# An antibody Fv against Arabidopsis sulfiredoxin

The target was the chloroplastic/mitochondrial sulfiredoxin of Arabidopsis thaliana, an enzyme that repairs overoxidized peroxiredoxins. The site combined a mostly nonpolar loop with a neighboring strand and a charged helical stretch.

Target sequence: NGSPPVIGGSSGGVGPMIVELPLEKIRRPLMRTRSNDQNKVKELMDSIRQIGLQVPIDVIEVDGTYYGFSGCHRYEAHQKLGLPTIRCKIRKGTKETLRHHLR

Starting antibody: VH: EVQLVESGGGLVQPGGSLRLSCAASGFAFSALWMNWVRQAPGKGLEWVGEIRNKPNSYTTHYAESVKGRFTISRDDSKNSLYLQMNSLKTEDTAVYYCARATEIRFSPGTYFYFMDPWGQGTTVTVSS VL: DIVMTQTPLSLSVTPGQPASISCKSSQSGNERLQKASLNWVLQKPGQSPQRLIYELSTRSSGVPDRFSGSGSGTDFTLKISRVEAEDVGVYYCMQGLSLPTFGQGTKLEIK

Predicted complex (target, then binder):
């Protein structure tokens, strides 16, 4: 039996915050699975299976909600692998930020 | 579809041994940590132990109540999780569930977890 | 070990009425970590457990919005705004830290 984890100091230091997020917590307003290159998705699935995701997907947090506008191939690869989480680079945004991306 | 199916339960005498299996499908099993959780008749849920993935050296941890008697292992090539139970006691009587763990790093050395999905369970009865 | 204490242990509710289940952790500490590690699990009659809410307030896929989780410090609450017949079962809080531990469970029944 393992000991309780040591609670570290601060998280989310200087620069963008890199975390694992559940796929279901990331809204994908522009997701178009038919537009993804299936050969790229397959190559990503193989890579993720062997060494994990190397480049986190970009995510914007607005009022506690996470939005992903890019990383379509990486996101689809995780879906097809049945993985529950994905490595994300999170930055805080505003409603104006969302409006800009949804144009 | 993500599925976990336990098997290997049965009736065994105190002091005996039993090996449970959990077959996983629908996800990249090798990437996830796995858990055993049990539920004695009419009682609540009790965590039994975990086994981590290959990048975490397949490290195992156990509840104090089973430490030294139970061994968790996995075979990633077969998408299978195992629980070897030795020196069984009547208080080990329970439905045993396997569950997929999702670990999220909060800070260096600190994780939190949730469990989803759970299998259907397999029943172990330890009785003379 | 972190002890999770649920109240009440049994709850009988008329359909359409609200329900509230309390869960208290014996561990004080980093509040953000405590919230991130707080889960609710539902076991319907004759079924295996299923994740209901994770990270304090995030509903699992397919869970209706009448279910909500909240809390601060060591005190956590699951609320059902209008109980329906399909909500019967045993609800467990779970802290998902080093050694996961479960509350004793709260059995929800319909009057």
């Amino acid at each position: 039996n393992g000991s309780p984890p040591v609670i570290g100091g601060s998280s989310g230091g200087v620069g963008p915050m890199i975390v694992e997020l559940p796929l279901e917590k990331i809204r994908r307003p522009l997701m178009r699975t038919r537009s993804n290159d299936q050969n790229k998705v397959k190559e990503l699935m193989d890579s993720i299976r062997q060494i994990g995701l190397q480049v986190p997907i970009d995510v914007i947090e607005v009022d506690g909600t996470y939005y992903g506008f890019s990383g379509c191939h990486r996101y689809e690869a995780h879906q097809k692998l049945g993985l529950p989480t994905i490595r994300c680079k999170i930055r805080k945004g505003t409603k104006e930020t969302l409006r800009h991306h949804l144009r | 579809e993500v599925q976990l199916v336990e098997s290997g339960g049965g009736l065994v005498q105190p002091g005996g041994s039993l090996r449970l299996s959990c077959a996983a499908s629908g996800f990249a099993f090798s990437a996830l940590w796995m858990n055993w959780v049990r539920q004695a008749p009419g009682k609540g849920l009790e965590w039994v132990g975990e086994i981590r993935n290959k990048p975490n050296s397949y490290t195992t941890h156990y509840a104090e109540s089973v430490k030294g008697r139970f061994t968790i292992s996995r075979d990633d090539s077969k998408n299978s999780l195992y629980l070897q139970m030795n020196s069984l006691k009547t208080e080990d009587t329970a439905v045993y569930y396997c569950a997929r763990a999702t670990e999220i790093r909060f800070s260096p050395g600190t994780y939190f977890y949730f469990m989803d999905p759970w299998g259907q369970g397999t029943t172990v009865t330890v009785s003379s | 070990d972190i002890v999770m204490t649920q109240t009440p242990l049994s709850l009988s509710v008329t359909p359409g009425q609200p329900a509230s289940i309390s869960c208290k952790s014996s561990q004080s500490g980093n509040e953000r970590l405590q919230k991130a590690s707080l889960n609710w699990v539902l076991q319907k009659p004759g079924q295996s457990p299923q994740r209901l809410i994770y990270e304090l307030s995030t509903r699992s896929s397919g869970v209706p919005d009448r279910f909500s989780g909240s809390g601060s410090g060591t005190d956590f609450t699951l609320k059902i705004s209008r109980v329906e017949a399909e909500d019967v079962g045993v609800y467990y809080c779970m802290q998902g830290l080093s050694l996961p531990t479960f509350g004793q469970g709260t059995k929800l029944e319909i009057k």

Binder residues are labelled heavy or light and numbered sequentially along each chain, not by an antibody scheme. All structures were modelled, so every binding effect described here is a prediction rather than a measurement.

At the start, heavy CDR-H1 and CDR-H3 covered the target loop from Leu81 to Pro84. Light Arg51 and Glu55 formed salt bridges with target Glu24 and Lys25, respectively. Each round mutated the working design, the best one so far, and was compared with it.

## The charged patch and the heavy-chain loops

Round 1 put aspartate in place of light Glu55, the salt-bridge partner of target Lys25. Predicted binding was about the same, and glutamate stayed. The variant could not be placed reliably on the target, so whether the shorter acid still reached the lysine remained unknown.

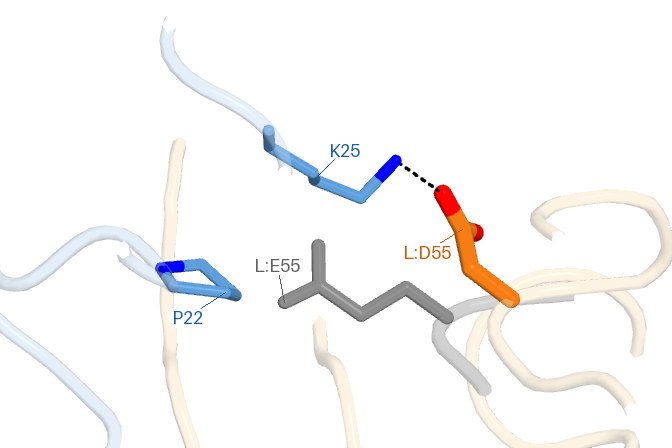
Aspartate in place of light Glu55 near target Pro22 and Lys25, with the old side chain gray, the new one orange and target residues blue. Here and below, any dashes link polar atoms that lie close in one sampled model; the description keeps to bonds found in a majority of the models.

Round 2 tried leucine in place of heavy Ala31, which only grazed target Leu83. The modelled interaction got stronger, and the mutation entered the working design. The antibody shifted, and the leucine rested against target Leu83. The larger hydrocarbon side chain probably covered nonpolar surface that a methyl group could hardly reach.

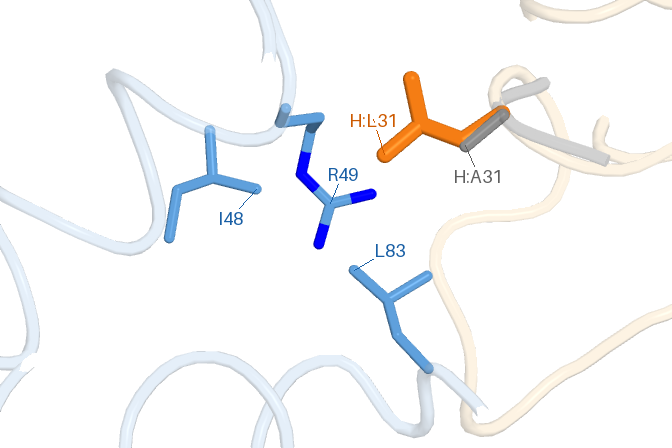
Leucine in place of heavy Ala31, with target Ile48, Arg49 and Leu83.

Round 3 combined arginine in place of heavy Phe106, which brushed target Pro5, with glycine in place of light Leu97, which had no consistent target contact. Predicted binding hardly changed, and neither was kept. In a shifted pose, the arginine lay against target Val19 and hydrogen-bonded to the backbone of target Glu20, while heavy Trp33 and Arg52 met the target's N-terminus. Repulsion between the new arginine and nearby target Lys25 may have offset these additions.

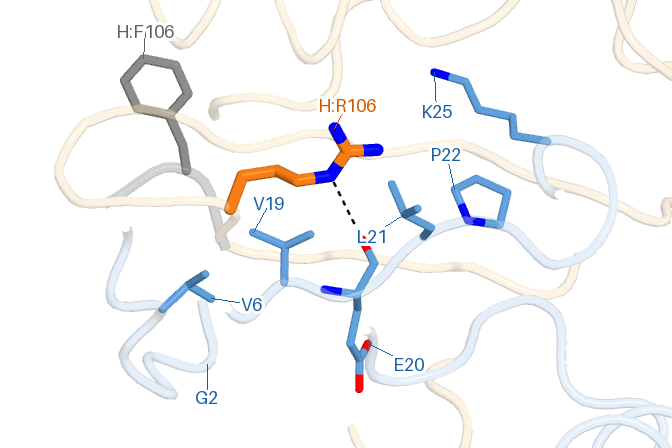
Arginine in place of heavy Phe106, with target Val19, Glu20 and Lys25.

Round 4 again put arginine in place of heavy Phe106, now with tyrosine in place of heavy Ile104. The old residues made only glancing contact with target Pro5 and Glu20, respectively. The pair brought a predicted gain and was carried forward.

The pose shifted, and the tyrosine lay across target Glu20, Pro22 and Thr85. The arginine, still near target Lys25, leaned on target Leu21 and Tyr66 and hydrogen-bonded to the latter. Heavy Arg105 gained a backbone-to-backbone hydrogen bond with target Glu20 and heavy Phe114 reached target Pro84, although light Ser61 lost its bond to target Glu24. The broad ring may have helped seat CDR-H3 along the strand, but neither mutation was tested alone.

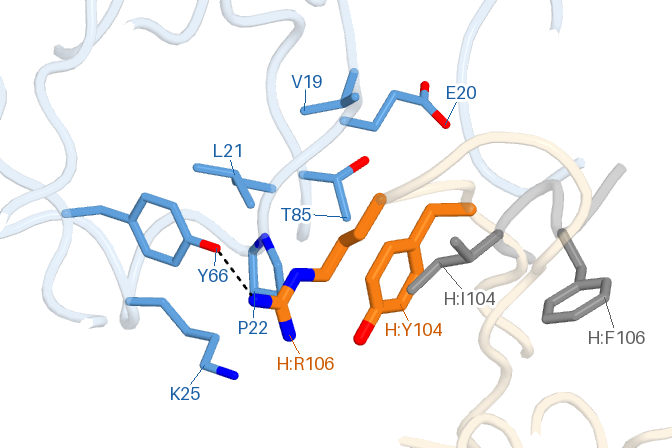
Tyrosine in place of heavy Ile104 and arginine in place of heavy Phe106, with target Glu20, Pro22, Tyr66 and Thr85 and the old binder overlaid on the new pose.

## Around the Pro84 loop and the adjoining strand

Round 5 introduced threonine in place of heavy Phe27, which rested on target Gly82. Predicted binding was weaker, so phenylalanine remained. Threonine still touched that glycine and even hydrogen-bonded to its backbone, but heavy Leu32 lost target Pro84 and light Thr58 lost target Lys25. An aromatic ring probably covered the exposed backbone at glycine better than a small polar group did.

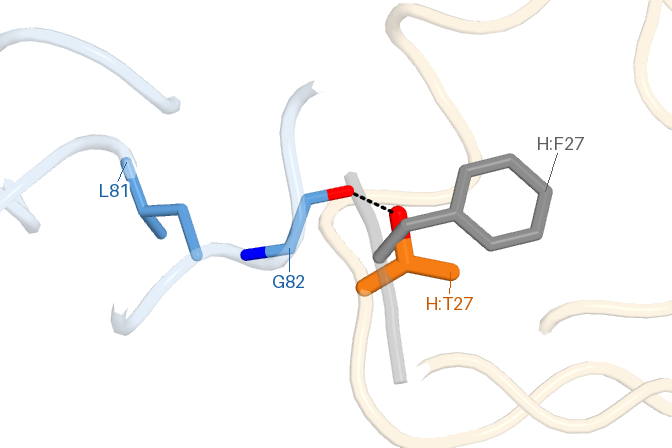
Threonine in place of heavy Phe27, with target Leu81 and Gly82.

Round 6 tested asparagine in place of heavy Arg105, whose backbone bonded to that of target Glu20. A large predicted loss followed, and the mutation was dropped. No dependable pose emerged to explain it. Asparagine can make the same backbone bond, so arginine's charge or its influence on loop shape may have mattered.

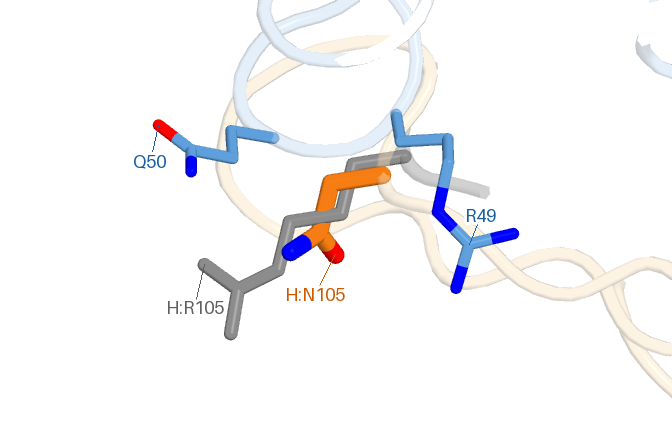
Asparagine in place of heavy Arg105, with target Arg49 and Gln50 and the old binder overlaid on the new pose.

Round 7 put aspartate in place of heavy Thr102, which sat against target Pro84, and glutamine in place of heavy Glu103, which skimmed target Asn1, Gly2 and Glu20. The modelled interaction got much weaker, and both were discarded. In the altered pose, aspartate touched target Ile7 and Pro84 and bonded to target Thr85, while glutamine met target Pro4. However, the new acid lay near target Glu20, which lost its contact with heavy Tyr104. Charge repulsion was a plausible cause, though the mutations were not separated.

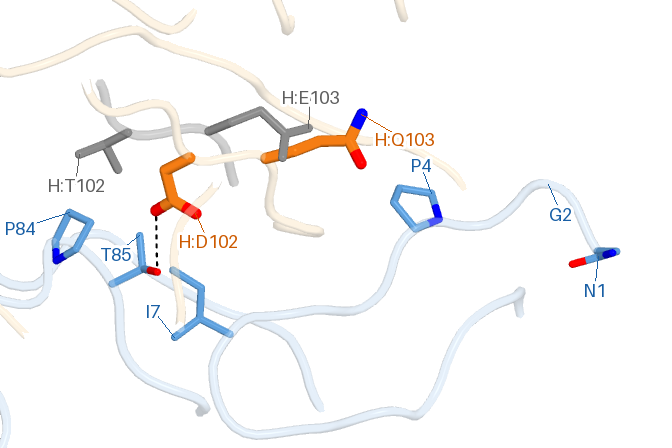
Aspartate in place of heavy Thr102 and glutamine in place of heavy Glu103, with target Pro4, Ile7, Pro84 and Thr85.

Round 8 tried glutamine in place of heavy Leu32, another partner of target Pro84. It was predicted to diminish binding sharply and was not kept. Glutamine only brushed target Asn1, Leu83 and Pro84, and new contacts elsewhere with target Gly2 and Ile48 did not compensate. The proline's nonpolar ring apparently suited a hydrocarbon neighbor better than an amide.

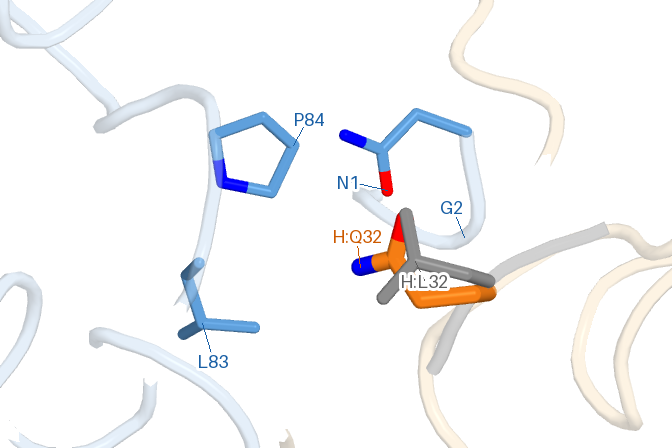
Glutamine in place of heavy Leu32, with target Leu83 and Pro84.

Round 9 placed serine in place of heavy Asn56, a CDR-H2 residue just within reach of target Asn1. Predicted binding held level, and the working design stood. Serine found no lasting partner, while other binder residues picked up target Asn1, Gly2 and Val6. Such N-terminal contacts seemed to be worth little.

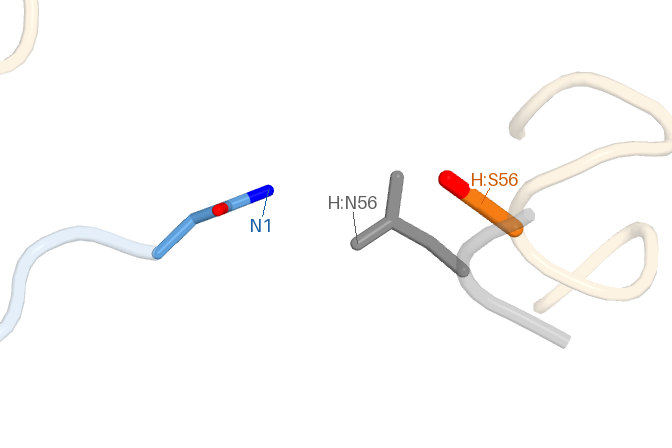
Serine in place of heavy Asn56, with target Asn1.

Round 10 paired serine in place of heavy Thr102, on target Pro84, with serine in place of light Asn30, which had no regular target partner. The result was a predicted loss, and neither was retained. Heavy Ser102 still touched the proline and light Ser30 stayed unengaged, but heavy Arg106 lost both its packing and its hydrogen bond with target Tyr66. Threonine's branched side chain may have braced CDR-H3, although a light-chain effect could not be excluded.

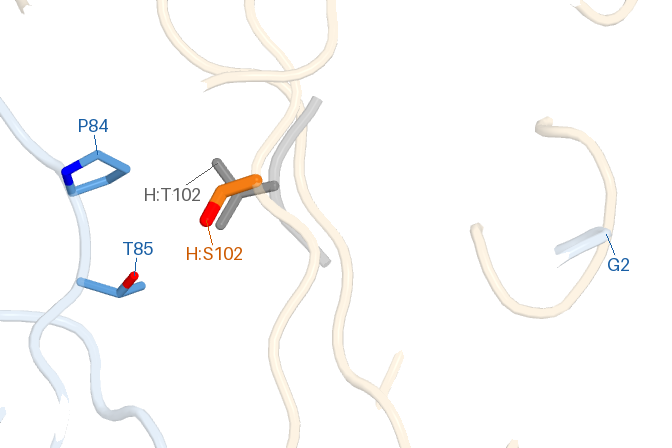
Serine in place of heavy Thr102, with target Gly2, Pro84 and Thr85.

Round 11 used isoleucine in place of heavy Leu31, which by then contacted target Arg49 and Leu83. The modelled interaction was about as strong as before, so leucine stayed. Isoleucine kept the contact with target Leu83, suggesting that nonpolar bulk mattered more here than exact branching.

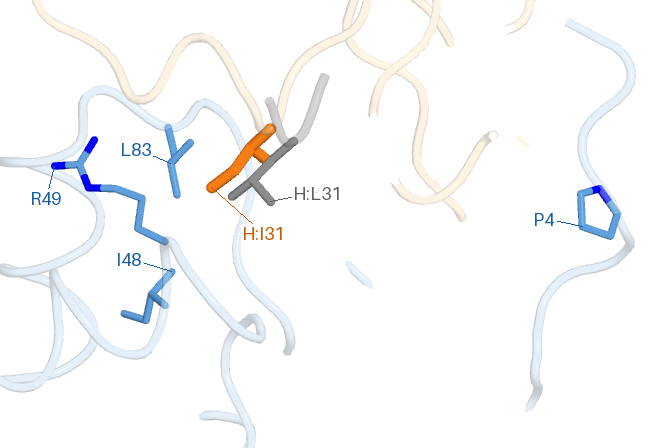
Isoleucine in place of heavy Leu31, with target Ile48, Arg49 and Leu83.

## The surface from Glu20 to Lys25

Round 12 put leucine in place of light Tyr54, a framework residue that lay against target Pro22 and Glu24 and hydrogen-bonded to the glutamate. Predicted binding was weaker, and tyrosine was retained. Leucine touched only the proline, and a restored bond from light Ser61 to target Glu24 did not make up the difference. Tyrosine probably suited this mixed surface by offering a ring to the proline and a hydroxyl to the acid.

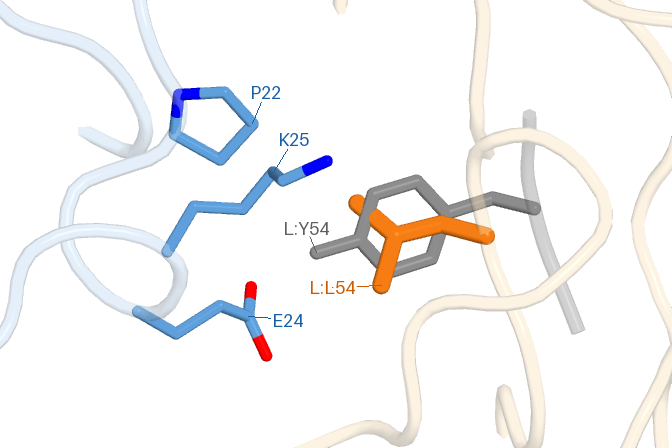
Leucine in place of light Tyr54, with target Pro22, Glu24 and Lys25.

Round 13 combined histidine in place of heavy Asn56, which grazed target Asn1, with lysine in place of heavy Tyr104, which covered target Glu20, Pro22 and Thr85. The predicted loss was large, and both were set aside. The pose was too uncertain to assign contacts. Removing the well-packed ring seemed the likelier cause, since heavy position 56 had tolerated serine, but histidine there was never tested alone.

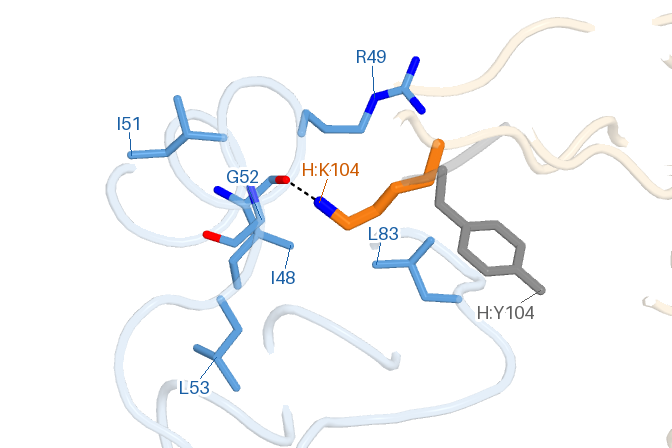
Lysine in place of heavy Tyr104, with target Ile48, Arg49, Leu53 and Leu83 and the old binder overlaid on the new pose.

Round 14 tested phenylalanine in place of heavy Glu103, which lightly touched target Asn1, Gly2 and Glu20. Predicted binding was essentially unchanged, and the mutation was not adopted. The ring merely skimmed target Glu20, so its bulk apparently found little to cover. Heavy Arg105 added backbone-mediated bonds with target Ile18 and Glu20, while heavy Arg106 lost its packing against target Tyr66.

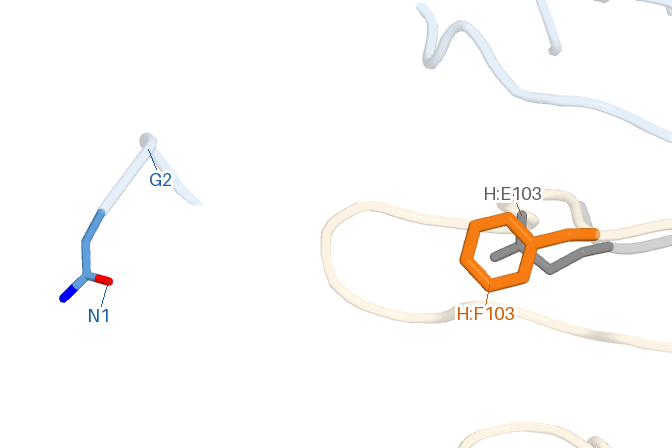
Phenylalanine in place of heavy Glu103, with target Asn1 and Gly2.

Round 15 tried histidine in place of the same loosely engaged heavy Glu103. It was predicted to boost binding slightly and joined the working design. Histidine also only skimmed target Glu20, so the contacts did not explain the gain. Removing a negative charge near that acid may have helped, but could not be the whole reason, since phenylalanine and the glutamine of round 7 had also removed it.

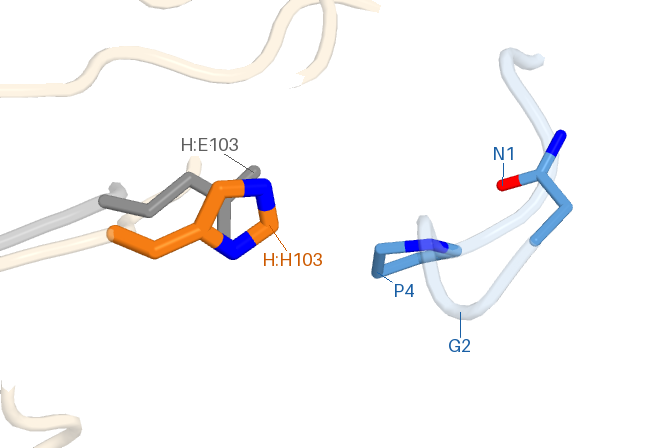
Histidine in place of heavy Glu103, with target Asn1, Gly2 and Pro4.

Round 16 introduced aspartate in place of light Thr58, which touched and hydrogen-bonded to target Lys25. There was no clear predicted gain or loss, and threonine stayed. Aspartate formed a salt bridge with the lysine, while target Glu24 traded its hydrogen bond with light Tyr54 for one with light Ser61. The ion pair may have done little more than replace an adequate polar contact.

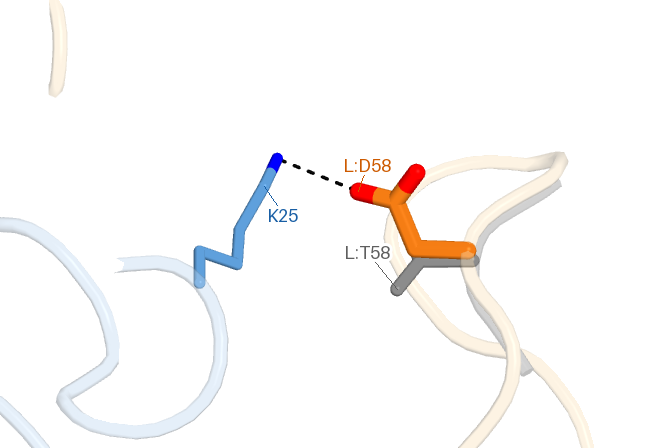
Aspartate in place of light Thr58, with target Lys25.

Round 17 put glutamine in place of heavy Pro108, which brushed target Gly9 and Met17, and methionine in place of light Glu55, which paired with target Lys25. The modelled interaction got far weaker, and neither was kept. The antibody shifted, leaving glutamine without a steady partner and methionine against target Pro4 and Pro22. The salt bridge was gone, and heavy Tyr104 left target Pro22 and Thr85. Either the missing charge or a CDR-H3 loosened by losing proline could have contributed.

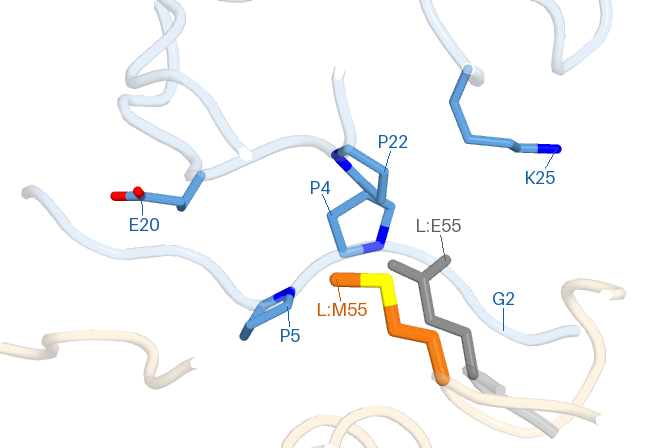
Methionine in place of light Glu55, with target Pro4, Pro22 and Lys25.

Round 18 combined aspartate in place of heavy Arg106 with glycine in place of the unengaged light Leu97. The arginine had contacted target Leu21 and Tyr66, close to target Lys25. Predicted binding was much weaker, and the pair was dropped. In a shifted pose, aspartate scarcely reached target Val19, Leu21 and Tyr66, and glycine remained unengaged. Heavy Arg105 lost its backbone bond with target Glu20, and light Arg51 lost its salt bridge with target Glu24. Reach at heavy position 106 probably mattered more than complementing the lysine's charge, although the glycine's effect was not isolated.

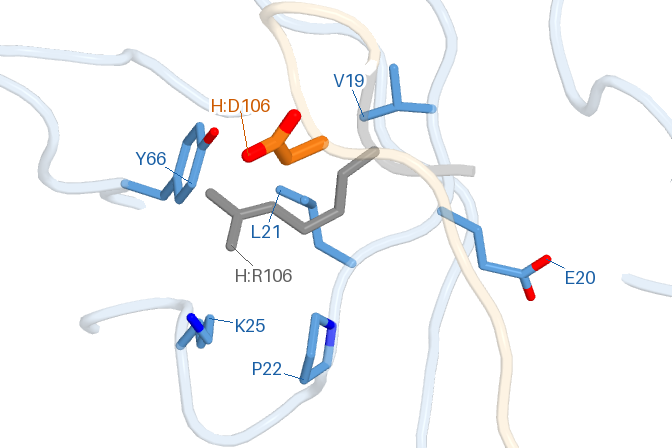
Aspartate in place of heavy Arg106, with target Val19, Leu21, Lys25 and Tyr66.

## The whole interface

The best design was the one from round 15, carrying heavy Leu31, His103, Tyr104 and Arg106 with an unchanged light chain. Its predicted binding was far stronger than that of the starting antibody, and its interface was modelled with moderate confidence.

Final antibody: VH: EVQLVESGGGLVQPGGSLRLSCAASGFAFSLLWMNWVRQAPGKGLEWVGEIRNKPNSYTTHYAESVKGRFTISRDDSKNSLYLQMNSLKTEDTAVYYCARATHYRRSPGTYFYFMDPWGQGTTVTVSS VL: DIVMTQTPLSLSVTPGQPASISCKSSQSGNERLQKASLNWVLQKPGQSPQRLIYELSTRSSGVPDRFSGSGSGTDFTLKISRVEAEDVGVYYCMQGLSLPTFGQGTKLEIK

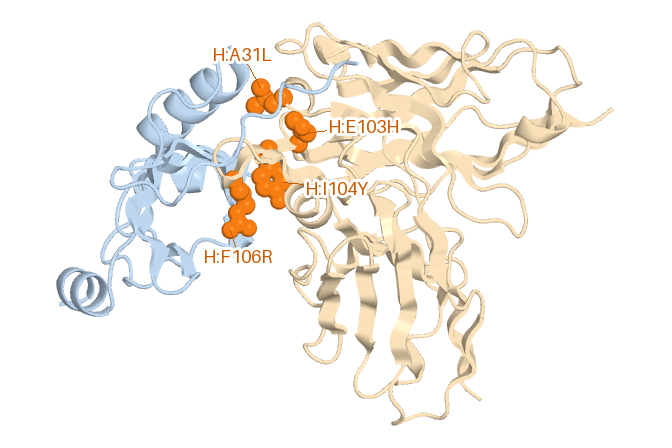
The final complex, with the target pale blue, the binder pale orange and side chains that differ from the start as orange spheres.

Over the target's Leu81 to Pro84 loop, the predictions favored mostly nonpolar cover: an aromatic ring at heavy 27, leucine or isoleucine at heavy 31, leucine at heavy 32 and threonine at heavy 102. Heavy Ala28, Arg100 and Phe114 also held this loop but were never varied.

Along the target's Glu20 to Pro22 strand, they favored heavy Tyr104 and Arg106 together, with Arg105 retained between them and a slight preference for His103. At target Glu24 and Lys25, the favored arrangement kept light Tyr54 and the untested Arg51, an acid at light 55, and threonine or aspartate at light 58.

The predictions argued against the polar replacements tried at heavy 27 and 32, asparagine at heavy 105 and leucine at light 54. Paired mutations also cast doubt on acids at heavy 102 or 106, serine at heavy 102, lysine at heavy 104, and losing heavy Pro108 together with light Glu55. Extra contacts with the target's N-terminus appeared repeatedly without a predicted gain, making the loop, strand and charged patch the better-supported surfaces to build on.